# Designing a minibinder against an elongation factor G-binding zinc-finger domain

The surface covered by the binder consisted of a largely hydrophobic loop, a neighbouring strand, and short helical and loop segments bearing charged side chains. It belonged to the elongation factor G-binding protein C-terminal treble-clef zinc-finger domain-containing protein from Microbacteriaceae, of which the sequence used may be a single domain.

Target sequence: MRELSEIDIRTSFMNCSKGEAFRIMVPVGLEHLDWERRDYLGWQDPKAPQRAYLVTWRGDEPVGIVLRRADPVASRARFQMCSLCQTPQPADSVALFVAPRSGDAGRNGNTIGTYLCVGLNCSAHVRVEPPVSEIQPDPSAVVASKIEGLLNRLDGFLAKVDSV

Starting minibinder, 82 residues: QFSFEETVEALAREEGYTAEQTGPGSVTVRRGDLSFKVVLAEASRTEVDFDIFAFTKGGASYALIREFHARLKEEFRRRLAQ

The predicted pose of the binder on its target:
């Protein structure tokens, strides 16, 4: 993805106030990130670990959301799947995240929930090349297909948060 | 093989900072009034991704933290190449 500045990030949020966006702890040293290997920037708040943030580009506009990680529920499942990257993971590596909808809907308590990687690291998961085999002869085509799927599902989720 | 936390602590001490592990994949780094947290985001055979969050305000503090970020990224790249 194209590099995000701190200003891009702070002006991107569609589901919090300008005052809230100003107070978000944004990572320092954004210029040192490997932006070409990312499809979005995601992080957990270092002072409030149940809060998380996700920012990407939709065309030429930065678009970001505030998320809350729901408390874990006791489960016998060994694996869970992230809704964005669709990579199966150990159950404790995936959590329910809830976003207030934008505008009046969010102010009235409307939310959208989805299962996400706890590390907000979908871009790394989709870039793991599968082994070469007779069934899977082209690992780079598999990675390209997974990235396309991630981008499409991310766009769809952001559209659900947007109350317009 | 190397530990994320030990690598951050070693670089911090080499640079004249104090460092303390504040949880799994989390190291808090200090020097005088300067304070920041280094948090592991993802580790693989080929990459170590991390984020740095400033607890200290000010442009001079951010410049030092951004420099630390760059040096830590290079240190991980060097260790992964071995």

The binder met this surface with its third and fourth strands, nearby loops and its second helix. Each variant was made from the working design, the best found up to that point, and compared with it. All structures and outcomes came from computation rather than experiment.

## The third strand, outer loop and second helix

The first edit, E42A, removed a third-strand glutamate that hydrogen-bonded to the target's Asn121 and lay against its Ala124. With this edit, the binder ranked far below the starting design in predicted binding. Ala42 only grazed Ala124, and the binder shifted, gaining a salt bridge from its Asp49 to the target's Arg37 while its Asp51 left the target's Pro27. The glutamate's polar tip may have helped to position this edge of the binder.

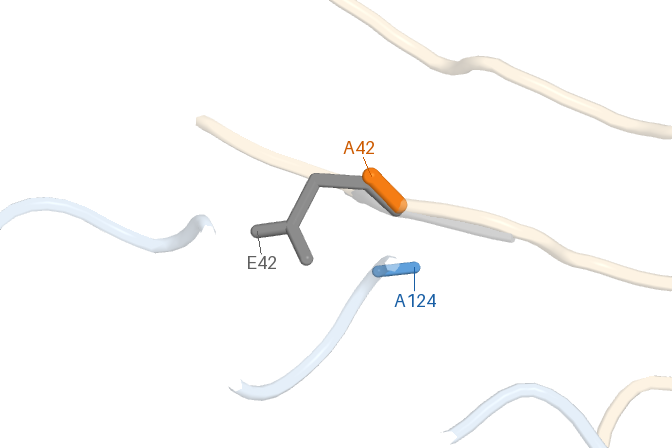
E42A beside target Ala124, with the old binder laid onto the new pose, the old side chain in gray, the new one in orange and the target in blue. Each close-up shows one of several predicted models, with close polar atoms joined by dashes; the text follows the consensus of the predictions, so the two can differ.

K57L replaced a loop lysine that had no persistent contact with the target. Binding was predicted to be better, and the edit entered the working design. Leu57 made no lasting contact either, so the interface did not explain the gain.

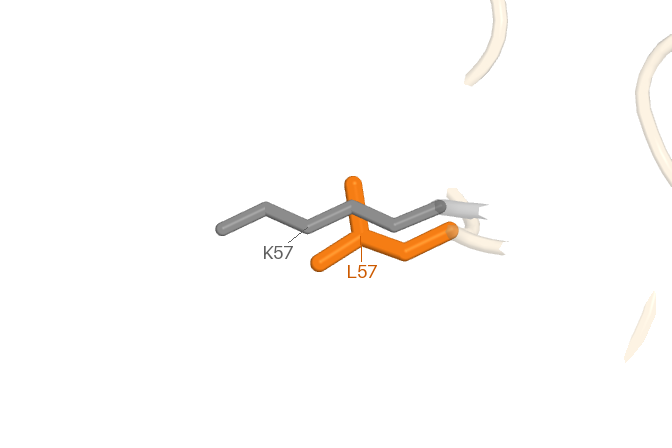
K57L, with no target residue near enough to be drawn.

The next variant combined A41H+R66Y+H69N. Ala41 had brushed the target's Asn121. On the helix, Arg66 had formed a salt bridge with target Glu31 and a backbone hydrogen bond to target His32, while His69 had hydrogen-bonded to the target's backbone at Val28 and Gly29 and rested against Gly29 and His32. In the model, binding moved downward, and the variant was dropped. The binder sat differently, with His41 engaging target Asn121 and Ala124, but Tyr66 hardly reached His32 and Asn69 had no stable partner. The lost helix contacts were a plausible cause, although no single edit could be blamed.

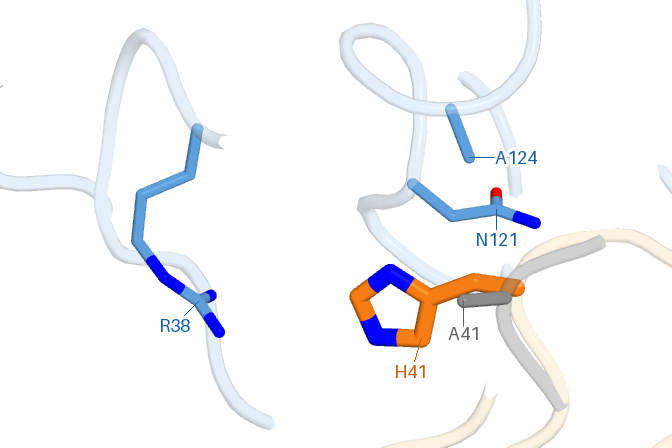
A41H near target Arg38, Asn121 and Ala124, with the old binder laid onto the new pose.

E42Y put an aromatic ring in place of the glutamate that met the target's Asn121 and Ala124. Had it been adopted, the target would have been held more weakly, according to the prediction. Tyr42 lay against target Arg37 and Arg127 in a different binding arrangement. The ring found a surface to cover, but apparently could not stand in for the carboxylate.

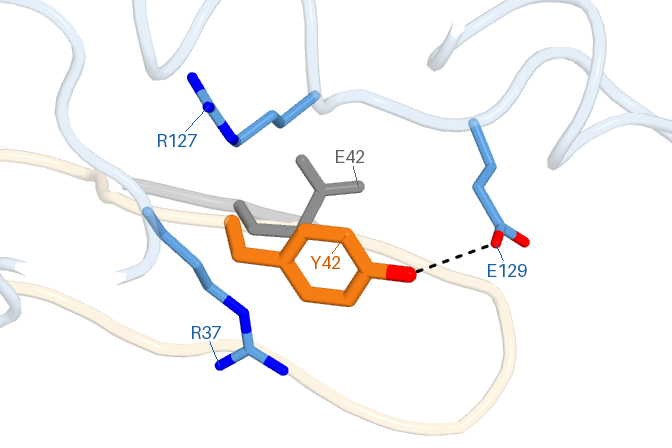
E42Y near target Arg37, Arg127 and Glu129, with the old binder superimposed on the new pose.

K73H changed a helix lysine that lay along the target's His32, hydrogen-bonded to its backbone and formed a salt bridge with target Asp34. The edit amounted to a large downgrade in computed binding and was discarded. His73 had no consistent contact, and the binder took up another position. Being shorter and mostly uncharged, histidine probably could not reproduce the lysine's polar interactions.

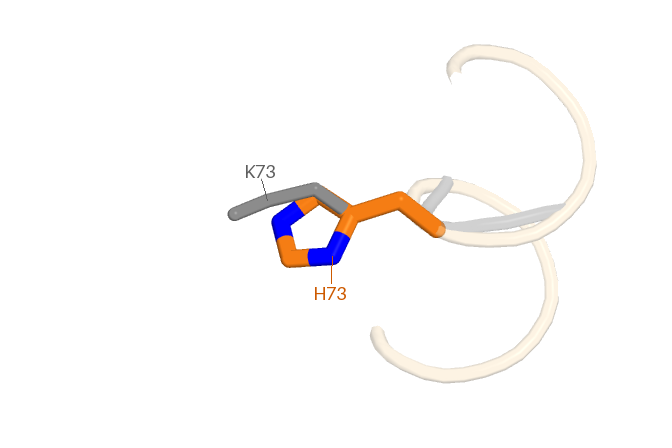
K73H, with the old binder laid onto the new pose and no target residue close enough to be drawn.

A41H was then made alone, at the alanine that lightly touched the target's Asn121. With this edit, the binder ranked above the working design in predicted binding and replaced it. His41 rested against target Arg38 and Asn121, and the binder's Asp49 and Asp51 both gained salt bridges to Arg38. Asp49 also escaped the like charge of target Asp34, while Asp51 left target Pro27. The histidine may have helped to settle Arg38 beside these acidic groups. The result also suggested that the earlier combination had suffered from one or both of its helix edits.

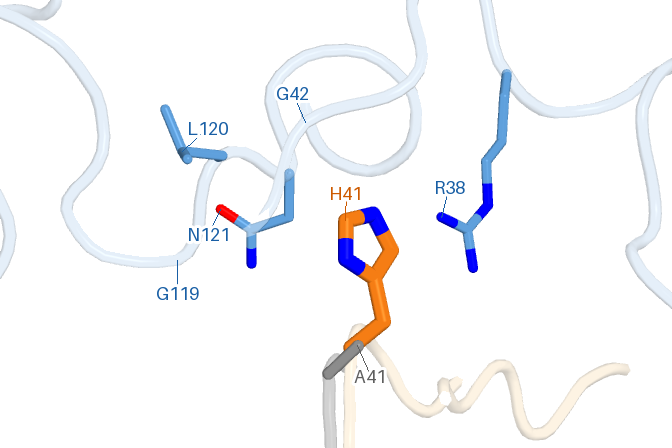
A41H among target Arg38, Gly42, Leu120 and Asn121.

## The fourth strand and the helix face at the target's His32

F53Q replaced a fourth-strand phenylalanine that nestled among the target's Met25, Val26, Pro27, Trp43 and Pro46. Binding was predicted to be far poorer, so Phe53 stayed. The variant could not be placed reliably on the target, leaving no new contacts to interpret. A polar amide was presumably a poor match for this nonpolar patch.

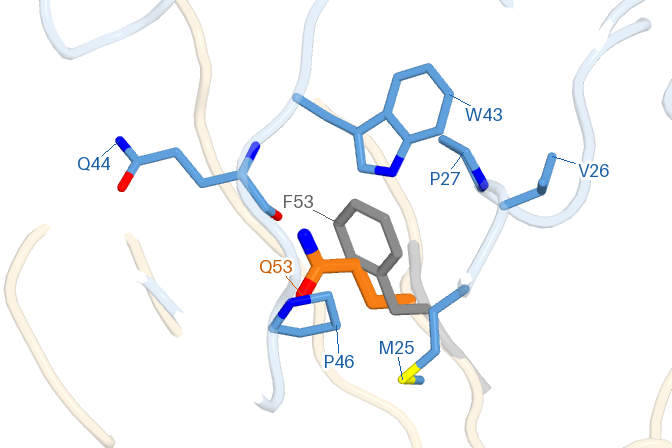
F53Q laid onto the earlier design's pose, near target Met25, Val26, Pro27, Trp43 and Pro46.

H69V altered the helix histidine that hydrogen-bonded to the backbone of target Val28 and touched target Gly29 and His32. Modelled binding moved neither clearly up nor down, and the working design was unchanged. Val69 kept only the His32 contact. Elsewhere, the binder's Glu42 traded its hydrogen bond to target Asn121 for a salt bridge with target Arg37, and its Asp49 bonded to the backbone of target Asp34. These gains may have offset the missing hydrogen bonds and some lost packing against the target's Val26 and Val28.

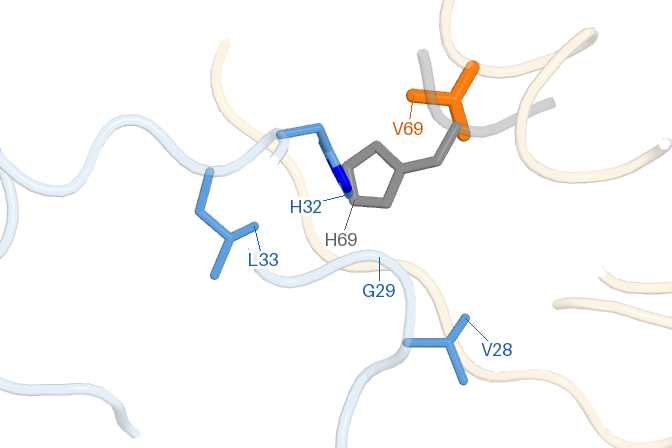
H69V facing target Val28, Gly29, His32 and Leu33.

D51E added a methylene group to the aspartate that paired with the target's Arg38. Had it been kept, the target would have been held far more weakly, by the model's estimate. Glu51 retained the salt bridge and reached target Pro27, while the binder's His41 lost contact with Arg38. The longer side chain may have disturbed the arrangement around the arginine, but these modest changes did not fully explain so large a loss.

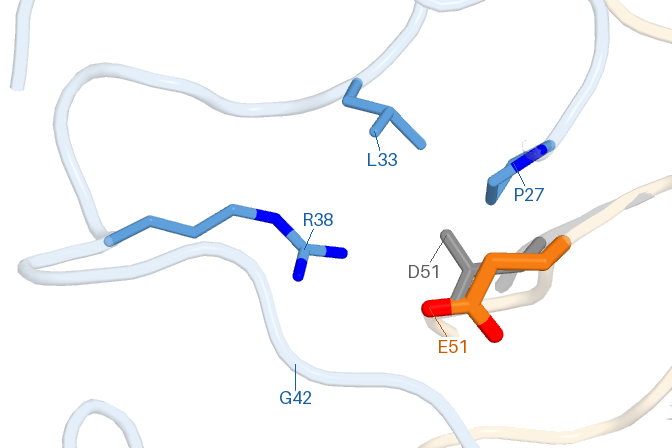
D51E near target Pro27, Leu33, Arg38 and Gly42.

F53T substituted threonine for the ring that spanned the target's patch around Pro27, Trp43 and Pro46. It proved a severe downgrade in predicted binding and was not retained. No dependable binding arrangement emerged. Threonine was probably too small and too polar to cover the patch.

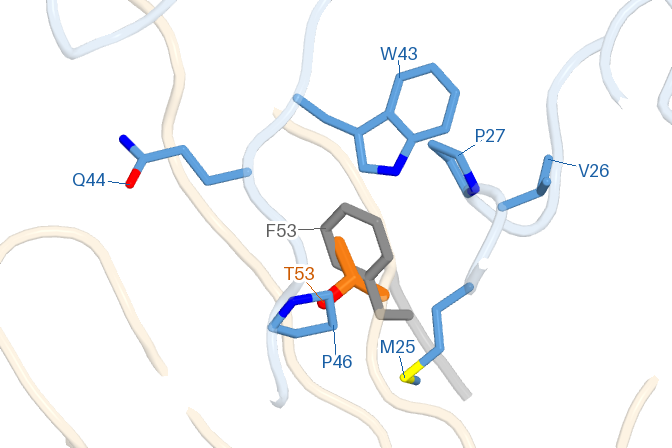
F53T laid onto the earlier design's pose, beside target Met25, Pro27, Trp43 and Pro46.

S44T+H69T+A70V changed a loop serine with no regular target contact, the histidine that met target Val28, Gly29 and His32, and an alanine that also lay against His32. With these edits, the binder ranked above the working design in predicted binding, and all three were carried forward. Thr69 rested on His32, Val70 only skimmed it, and Thr44 just reached target Arg37. As with H69V, the binder's Glu42 switched from target Asn121 to Arg37, and its Asp49 bonded to the backbone of target Asp34. The binder's Glu47 also ceased to lie close to Asp34, which may have eased repulsion. The gain could not be assigned to any one edit.

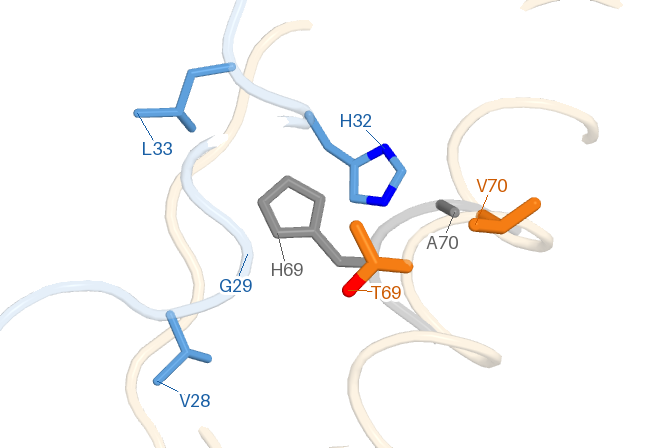
H69T+A70V opposite target Val28, Gly29, His32 and Leu33.

## The charged edge and the hydrophobic loop

E42L replaced the glutamate that now paired with the target's Arg37 and still touched its Ala124. Binding was expected to be much poorer, and the edit was rejected. Leu42 kept the Ala124 contact but could form no salt bridge. The binder's Glu47 took up Arg37 instead, again approaching the like charge of target Asp34, and the binder's Asp49 lost its hold on Asp34. Together with the alanine and tyrosine variants, this suggested that position 42 needed a polar interaction that packing alone could not replace.

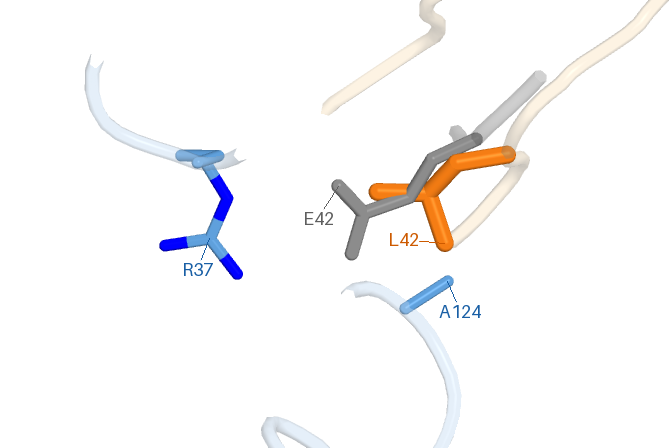
E42L beside target Arg37 and Ala124.

K37I+D49N+F53L involved both contacting strands. On the target, Lys37 had grazed Pro46, Asp49 had engaged Asp34 and Arg38, and Phe53 had covered Val26, Pro27, Trp43 and Pro46. In the model, binding stayed about level, and the working design was kept. The binder adopted a different pose, in which Leu53 met target Pro27 and Leu33, Asn49 lay against target Arg37, and Ile37 brushed target Gln44. Leucine may have been large and nonpolar enough to replace part of the ring, although the other edits and the new pose obscured its own effect.

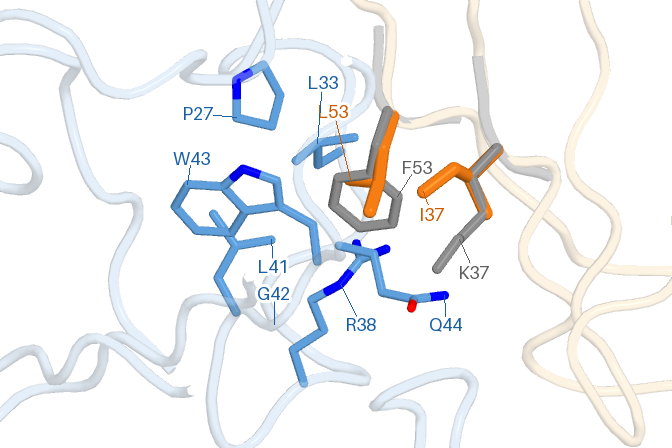
K37I+F53L near target Pro27, Leu33, Trp43 and Gln44, with the old binder laid onto the new pose.

Y62I exchanged a helix tyrosine that leaned on the target's Val28. Had it been adopted, the target was predicted to be held about as tightly, so Tyr62 remained. Ile62 made only slight contact with Val28. The ring's packing therefore seemed to contribute little.

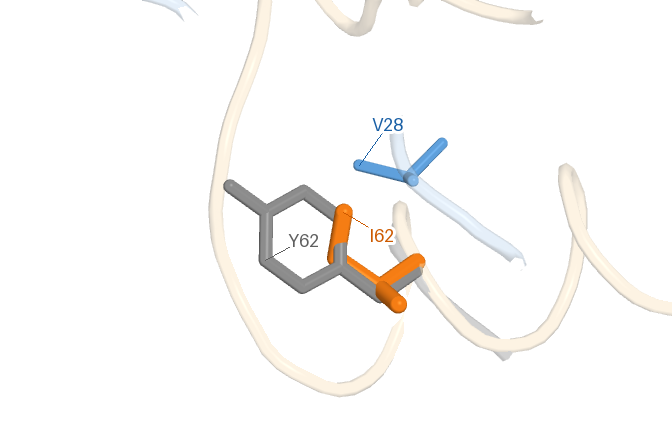
Y62I next to target Val28.

F53V placed valine where the phenylalanine contacted the target's Val26, Pro27, Trp43 and Pro46. This was a large downgrade in computed binding, and it was set aside. The model found no convincing placement for the variant. Hydrophobicity alone appeared insufficient, probably because the short, branched side chain lacked the reach of phenylalanine or leucine.

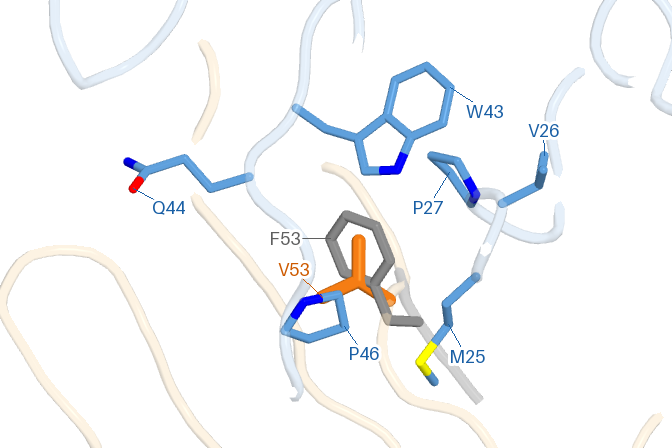
F53V laid onto the earlier design's pose, near target Val26, Pro27, Trp43 and Pro46.

## The interface as a whole

The best design carried A41H+S44T+K57L+H69T+A70V. It ranked far above the starting design in predicted binding, and its interface was modelled with confidence.

Final sequence: QFSFEETVEALAREEGYTAEQTGPGSVTVRRGDLSFKVVLHEATRTEVDFDIFAFTLGGASYALIREFTVRLKEEFRRRLAQ

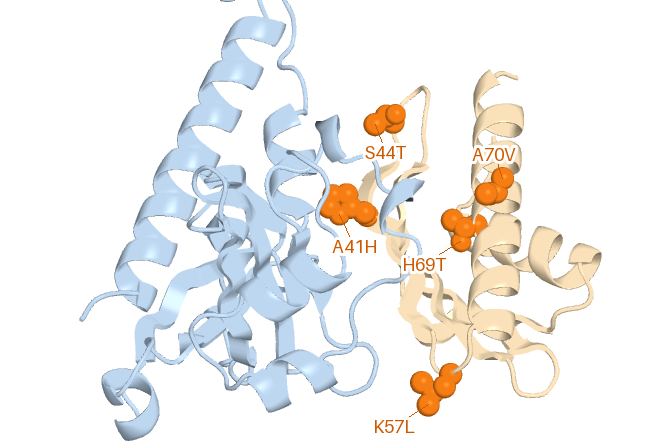
The final complex, with the target in pale blue, the binder in pale orange and the side chains that differ from the start as orange spheres.

The predictions favoured a large hydrophobic side chain at binder position 53, covering the target's Val26, Pro27, Trp43 and Pro46. Phenylalanine was best supported, with leucine tolerated in one combination. Beside it, the binder's Ile52 paired its backbone with target Val28, and its Phe55 covered target Met25, Pro46 and Lys47, although neither was varied.

At the charged edge, the predictions favoured glutamate at binder position 42 facing target Arg37, with histidine at 41 and aspartate at 51 around target Arg38. On the binder's helix they favoured lysine at 73, reaching the backbone of target His32, whereas positions 62 and 69 accepted smaller, branched side chains. The changes they argued against were glutamine, threonine or valine at 53, loss of the carboxylate at 42, a longer acid at 51 and histidine at 73.